Interviewer: The target is dephospho-CoA kinase from Mycoplasmopsis gallinacea: MIRFIAIVGKICSGKTTFLNVAKKLGYKVFIADQFINDLYIHSPNFLRIIKEKFGDFVIENNAVSKDKIKQLISLDKSVLTFLESVINDFIKEEFEKNDYDFAELPILKNDVYDFTKYVSQIWNMEINLAERIAFCNKRNVSTQIMEQFDKRNNFNWETMEFFENIKVVNIPLNMRNNSKKIEIFIKKWIKTI

The starting design is a 63-residue minibinder: MSKRGPLTPDEEESLRLSTAFLEEEMGPTVPPEAIEELARFLVFEGAEVERLFFLRAVIAPAE

Predicted starting complex, target first:
Amino acid sequence: MIRFIAIVGKICSGKTTFLNVAKKLGYKVFIADQFINDLYIHSPNFLRIIKEKFGDFVIENNAVSKDKIKQLISLDKSVLTFLESVINDFIKEEFEKNDYDFAELPILKNDVYDFTKYVSQIWNMEINLAERIAFCNKRNVSTQIMEQFDKRNNFNWETMEFFENIKVVNIPLNMRNNSKKIEIFIKKWIKTI
Amino acid sequence: MSKRGPLTPDEEESLRLSTAFLEEEMGPTVPPEAIEELARFLVFEGAEVERLFFLRAVIAPAE
Repeated sequence: MIRFIAIVGKICSGKTTFLNVAKKLGYKVFIADQFINDLYIHSPNFLRIIKEKFGDFVIENNAVSKDKIKQLISLDKSVLTFLESVINDFIKEEFEKNDYDFAELPILKNDVYDFTKYVSQIWNMEINLAERIAFCNKRNVSTQIMEQFDKRNNFNWETMEFFENIKVVNIPLNMRNNSKKIEIFIKKWIKTI
Repeated sequence: MSKRGPLTPDEEESLRLSTAFLEEEMGPTVPPEAIEELARFLVFEGAEVERLFFLRAVIAPAE
């Protein structure tokens, strides 16, 4: 099992931009949002589990319907907890079967699951507030969403040298604000790991 | 369910932010009273940032 570099940072810190460049350079990249979307559409095992739990109601065109899942969550909040459990089991299985160079995950560790055993280093997309607001505007992420995530995020990567004995590297925006800088940074840094 | 106590300013702000988040992500599909109940769940039953991220990932329309 090859351990990957975890890409972390606040919402709108440029994580997706960094990861897309790494992907174009030929690195294998895991992005949780895209993996979850692929489960809904392309995973027969995921479809079977969801159909067994919630019935045919949630299935449209041989895929899990996000609109129907949204309706179920609004009626019964335990639907969200069930989905978290199932989806994280699929992510764990994915990391057991496939090697990645970089990964973006919602969280590395909580009371229920722990992905830190898959992580070689943590790279924090360090960004100041003004730069971050500009990124949120470009991504059409509302101020309400940004505030919601900030309100509940008591964790500050910027002050950490290590998390769970894993080295934390802070990458300010000026080191990654174009594709060439990202390429140079990745190639130099990975050579020193 | 009819029992009320005064919310703290932090609780009021958290509830406002959670409601705005849910209106943006679920609004046309979900009635306002269900949004209020889910927002209260997020605020008072210990929803963490990963749960908000996860909720968005599981319900957001595909691009």

How does it sit on the target?

Designer: It has no placement that can be trusted, so there are no reliable contacts to describe. Every structure and outcome here is a computed prediction, and none is a laboratory measurement.

Interviewer: What does V30H do, in a loop of the binder?

Designer: It is predicted to impair binding. A small, branched hydrophobic side chain becomes a larger polar ring, but neither version is placed with confidence, so contacts cannot explain the result. The starting design remains the baseline, the best so far, on which each variant is built and judged.

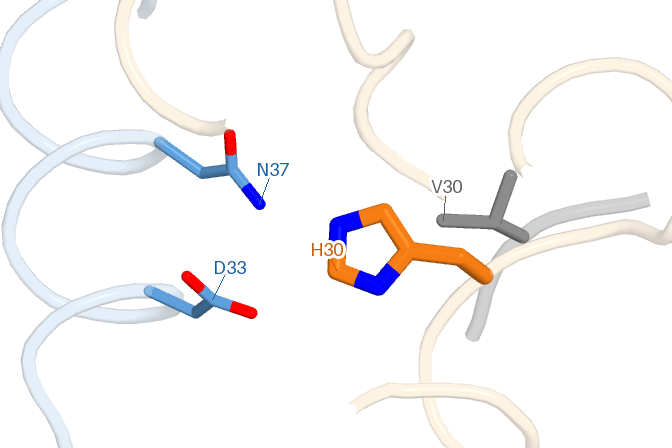
V30H near target D33 and N37, with the old binder laid onto the new pose, the old side chain gray, the new one orange and target residues blue. Throughout, dashed lines are the polar contacts of just the one model drawn; the text goes by what most predictions agree on, which may be fewer bonds.

Interviewer: And E24K/E25R, in the binder's first helix?

Designer: Predicted affinity is lower. Two neighboring acidic residues turn basic, reversing the local charge. The docking stays uncertain, and their effects cannot be separated.

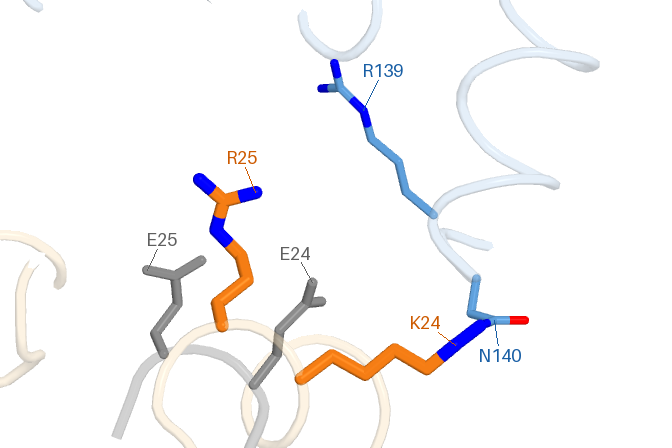
E24K/E25R near target R139 and N140, with the old binder superimposed on the new pose.

Interviewer: What about the opposite reversal, R51D, in the third helix?

Designer: Predicted affinity is about the same. A short acid replaces a long basic side chain without settling where the binder lies, and the baseline keeps its arginine.

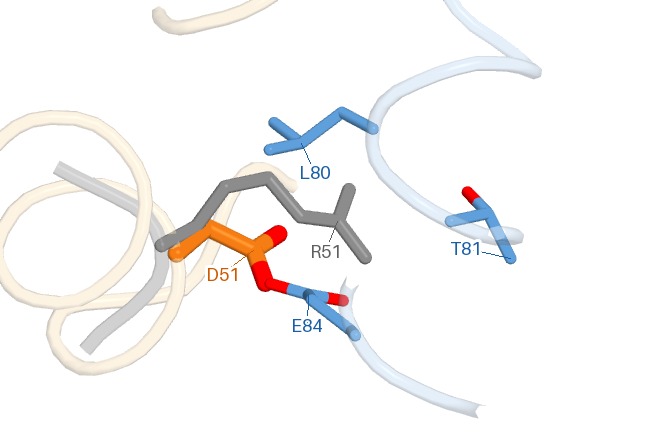
R51D with target L80, T81 and E84.

Interviewer: How does L17Q/L55F fare?

Designer: The calculation disfavors it. A leucine in the first helix becomes polar, and one in the third becomes aromatic. With no dependable interface, neither can be singled out.

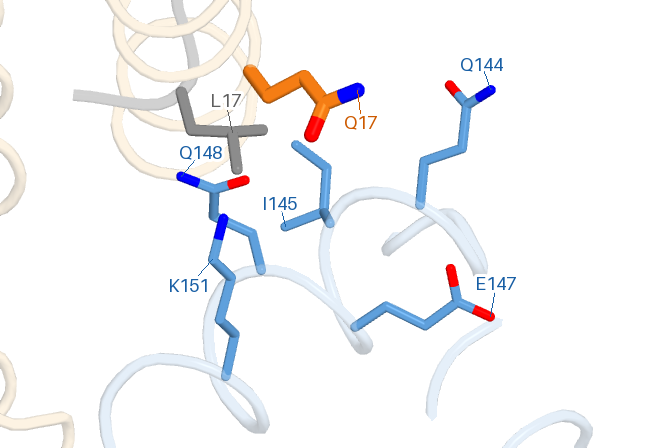
L17Q among target Q144, I145, E147, Q148 and K151.

Interviewer: And L38K/R51F?

Designer: Predicted affinity decreases. The second helix gains a positive charge, while the third trades one for a hydrophobic ring. The binder's position is still unresolved, leaving the cause open.

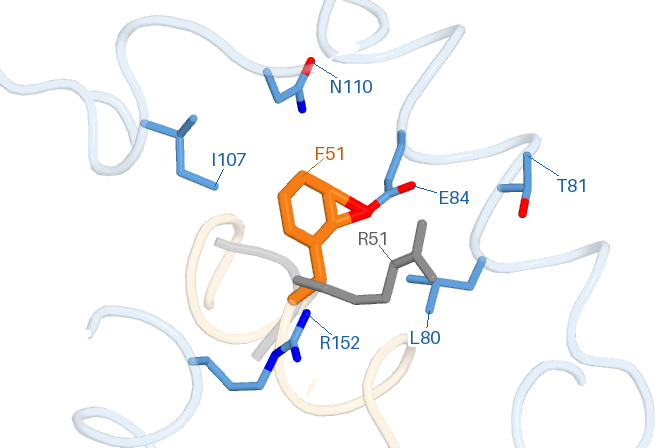
R51F with target residues including L80, T81, E84 and I107.

Interviewer: What happens with F21Q/A57S?

Designer: This pair is predicted to impair binding. Both substitutions add polarity, removing an aromatic ring from the first helix and adding a hydroxyl to the third, but there are no trustworthy contacts to compare.

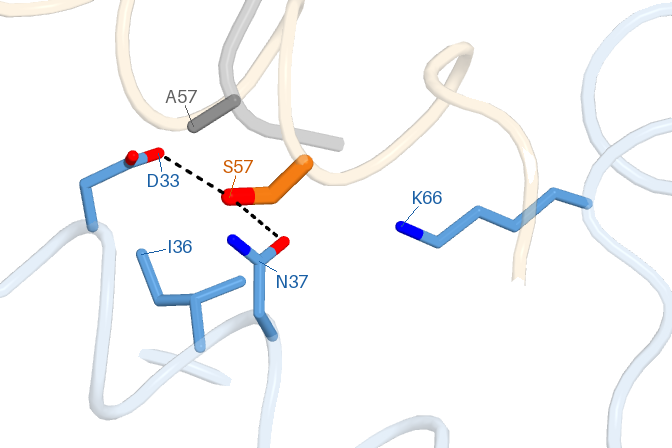
A57S with target D33, I36, N37 and K66.

Interviewer: What about A60I, in the loop near the binder's end?

Designer: It is disfavored by the calculation. The extra hydrophobic bulk brings no definite placement, and the reason for the loss is unclear.

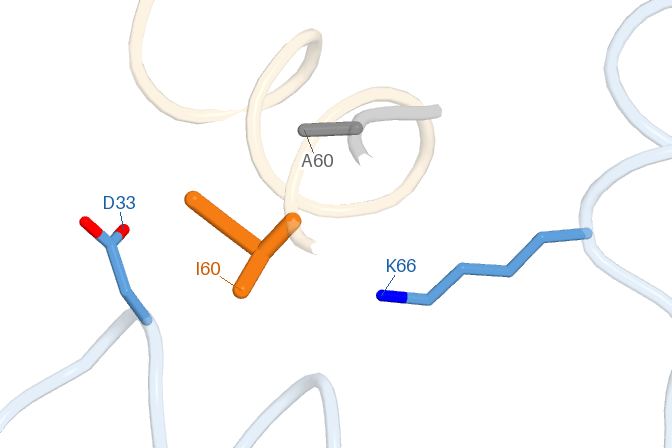
A60I beside target D33 and K66.

Interviewer: And F54H, in the third helix?

Designer: Predicted affinity is lower, so the starting design is still the baseline. Histidine keeps a flat ring but is smaller and more polar. Neither design docks clearly enough to show why that matters.

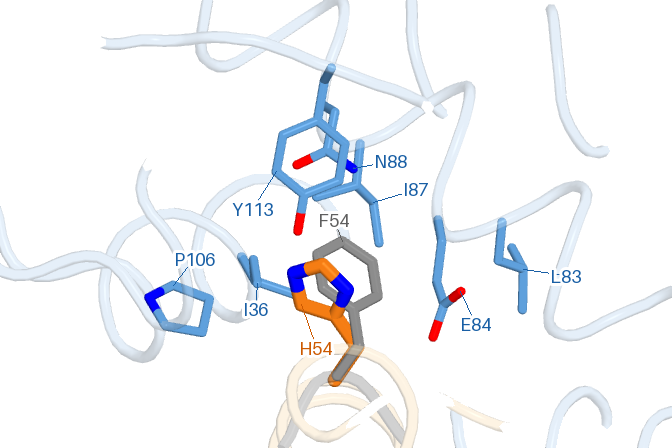
F54H with target residues including L83, E84, I87 and P106.

Interviewer: What does E48D do, in the loop just before that helix?

Designer: Predicted affinity increases greatly, and the binder now takes a well-defined position. Aspartate keeps the negative charge on a side chain one carbon shorter. Binder D48 only grazes target R152, so its own contact hardly explains the gain. Aspartate often stabilizes the start of a helix, and it may help set up the third helix here, though that is an inference. E48D becomes the baseline.

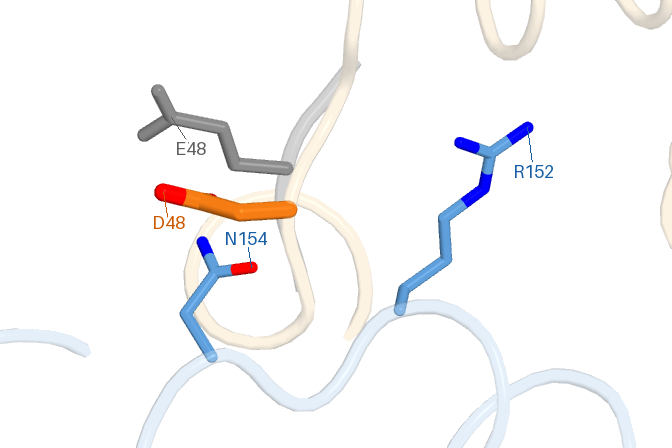
E48D with target R152 and N154.

Interviewer: On that baseline, how does V49L/V58I do?

Designer: Predicted affinity is far lower. Both valines lie in the third helix. Binder V49 rests against target F149, R152 and N153, with a hydrogen bond between its backbone and that of R152. Binder V58 touches target I36, and its backbone hydrogen-bonds to target Y40. With each side chain a carbon larger, the placement becomes unreliable. Crowding is plausible, but this variant cannot say where, and it is dropped.

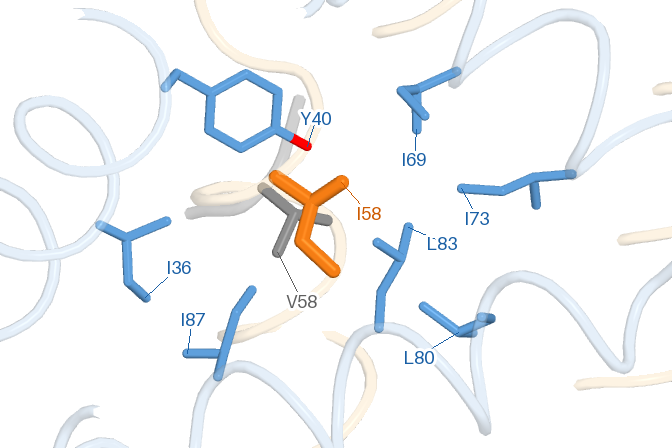
V58I with target residues including I36, Y40, I73 and L83.

Interviewer: And A20P/V30L?

Designer: The calculation strongly disfavors it. In the baseline, binder A20 in the first helix meets target Q144, and loop residue V30 lies against target K70 and S74. The variant has no clear docking. Proline lacks the backbone hydrogen-bond donor that a helix uses, and leucine may fit the loop contact poorly; either or both could be responsible.

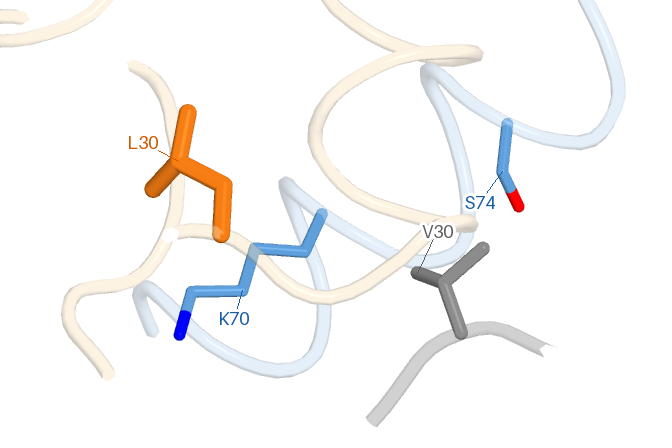
V30L near target K70 and S74, with the variant laid onto the earlier design's pose.

Interviewer: What about D10E, early in the first helix?

Designer: Predicted binding is essentially unchanged. Binder D10 forms a salt bridge with target K151, whereas the longer glutamate only brushes that lysine. This suggests that the exact geometry of the bridge matters little. The baseline keeps D10.

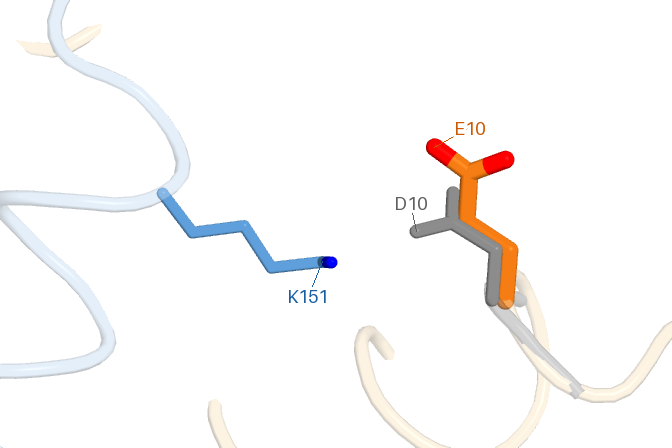
D10E beside target K151.

Interviewer: How does E37V/F54I fare?

Designer: It is predicted to impair binding severely. Binder E37, in the second helix, makes a salt bridge with target K77, while binder F54 nestles among target L80, L83, E84, I87 and P106. Valine removes the charge, isoleucine removes the broad ring from a mostly hydrophobic patch, and the binder loses its defined position. Either loss could matter, and both original residues stay.

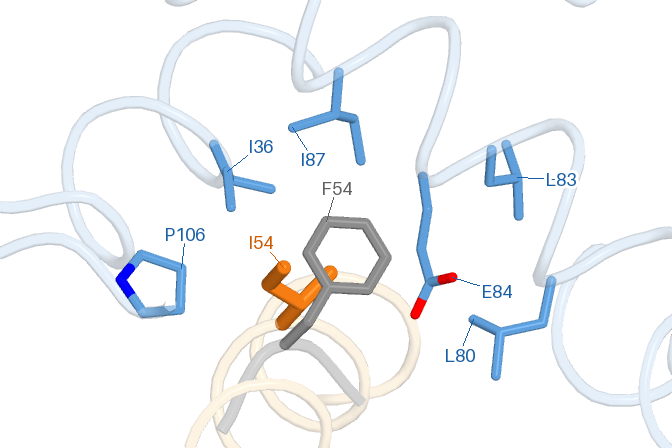
F54I among target I36, L80, L83, E84, I87 and P106.

Interviewer: And V30N on its own?

Designer: Predicted affinity decreases sharply. The valine's packing against target K70 and S74 gives way to an uncertain arrangement of the whole binder. Those target residues are polar, but lysine has a long hydrocarbon stem that a nonpolar group can rest on. Histidine was disfavored on the starting design, and leucine within a pair, so I infer that a compact hydrophobic side chain suits this spot. Valine stays.

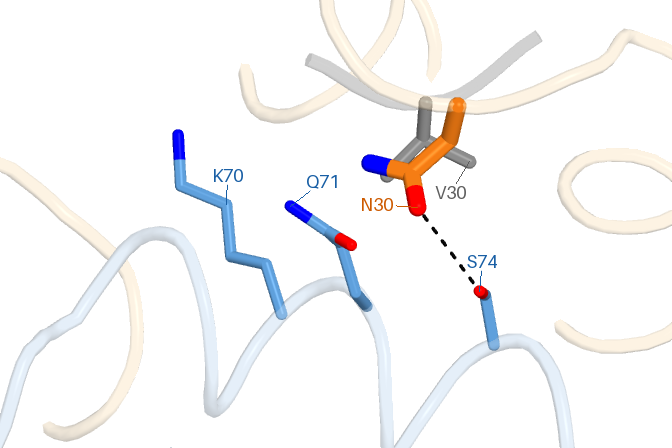
V30N with target K70, Q71 and S74.

Interviewer: What does V58I do on its own?

Designer: It is predicted to improve binding. Isoleucine keeps the contact with target I36 and the backbone hydrogen bond to target Y40, and also reaches target L83, probably filling spare hydrophobic space. Elsewhere, binder V49 exchanges packing against target R152 for F155, and binder E50 gains a hydrogen bond to the backbone of target L108. The earlier loss with V49L/V58I therefore points to V49L, or to the combination. V58I joins E48D in the baseline.

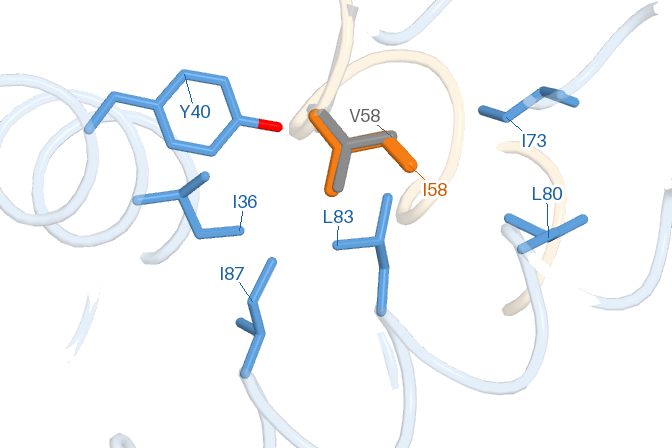
V58I among target I36, Y40, I73, L80, L83 and I87.

Interviewer: And E50Q/F53V, both in the third helix?

Designer: Predicted affinity is higher, and both are kept. Binder E50 lies against target P106, I107 and F155. Glutamine gives up the P106 contact but hydrogen-bonds to the target backbone at K109 as well as L108. Its neutral amide can both donate and accept hydrogen bonds, which may suit this loop better than a charge. At binder position 53, valine retains the phenylalanine's contacts with target P106 and F149 but loses I11. Since the substitutions come together, neither can be credited alone.

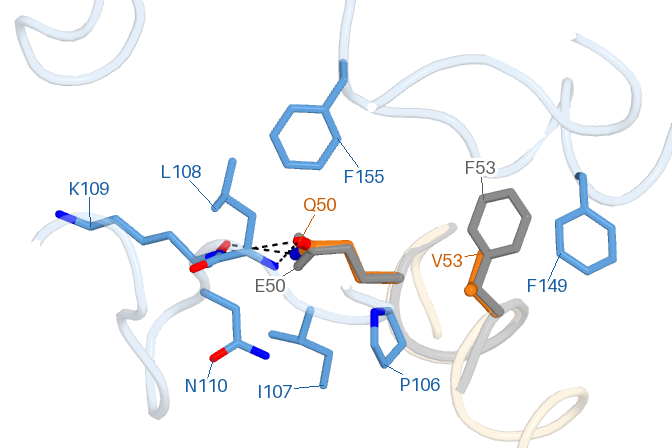
E50Q/F53V with target P106, I107, L108, K109, N110, F149 and F155.

Interviewer: Which design is best overall?

Designer: The one carrying E48D/E50Q/F53V/V58I, with a confidently modelled interface and far higher predicted affinity than the start: MSKRGPLTPDEEESLRLSTAFLEEEMGPTVPPEAIEELARFLVFEGADVQRLVFLRAIIAPAE

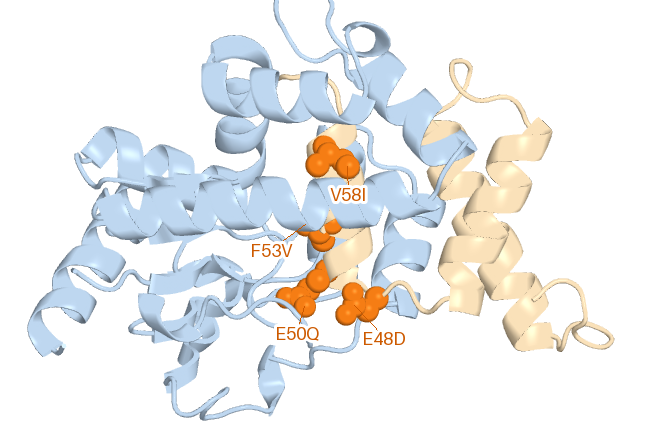
The whole final complex, with the target pale blue, the binder pale orange and side chains that differ from the start as orange spheres.

Interviewer: What does this target want from a binder?

Designer: The predictions favor a largely hydrophobic third helix with closely fitted side chains. Binder F54 and I58 cover the target's helical patch around I36, L80, L83 and I87, with isoleucine preferred over valine at 58. Binder V49, L52 and V53 meet the region around target P106, F149 and F155. Polar groups complete that face: binder Q50 bonds to the target's loop backbone, and binder R51 pairs with target E84. Just before the helix, aspartate is strongly favored over glutamate at 48.

On the flanks, binder L17 and F21 lie along the target helix around Q148, binder V30 rests on target K70 and S74, and binder E37, L38 and F41 gather around target K77. Most of these are modelled contacts whose individual worth is untested.

The calculations argue against polar residues at binder position 30 and histidine at 54. Less certainly, because the evidence comes from pairs, they also argue against enlarging V49, putting proline in the first helix, or removing the charge at 37 along with the ring at 54. They favor keeping compact valines at 30 and 49, an aromatic ring at 54, and hydrogen-bonding partners where the target offers its backbone.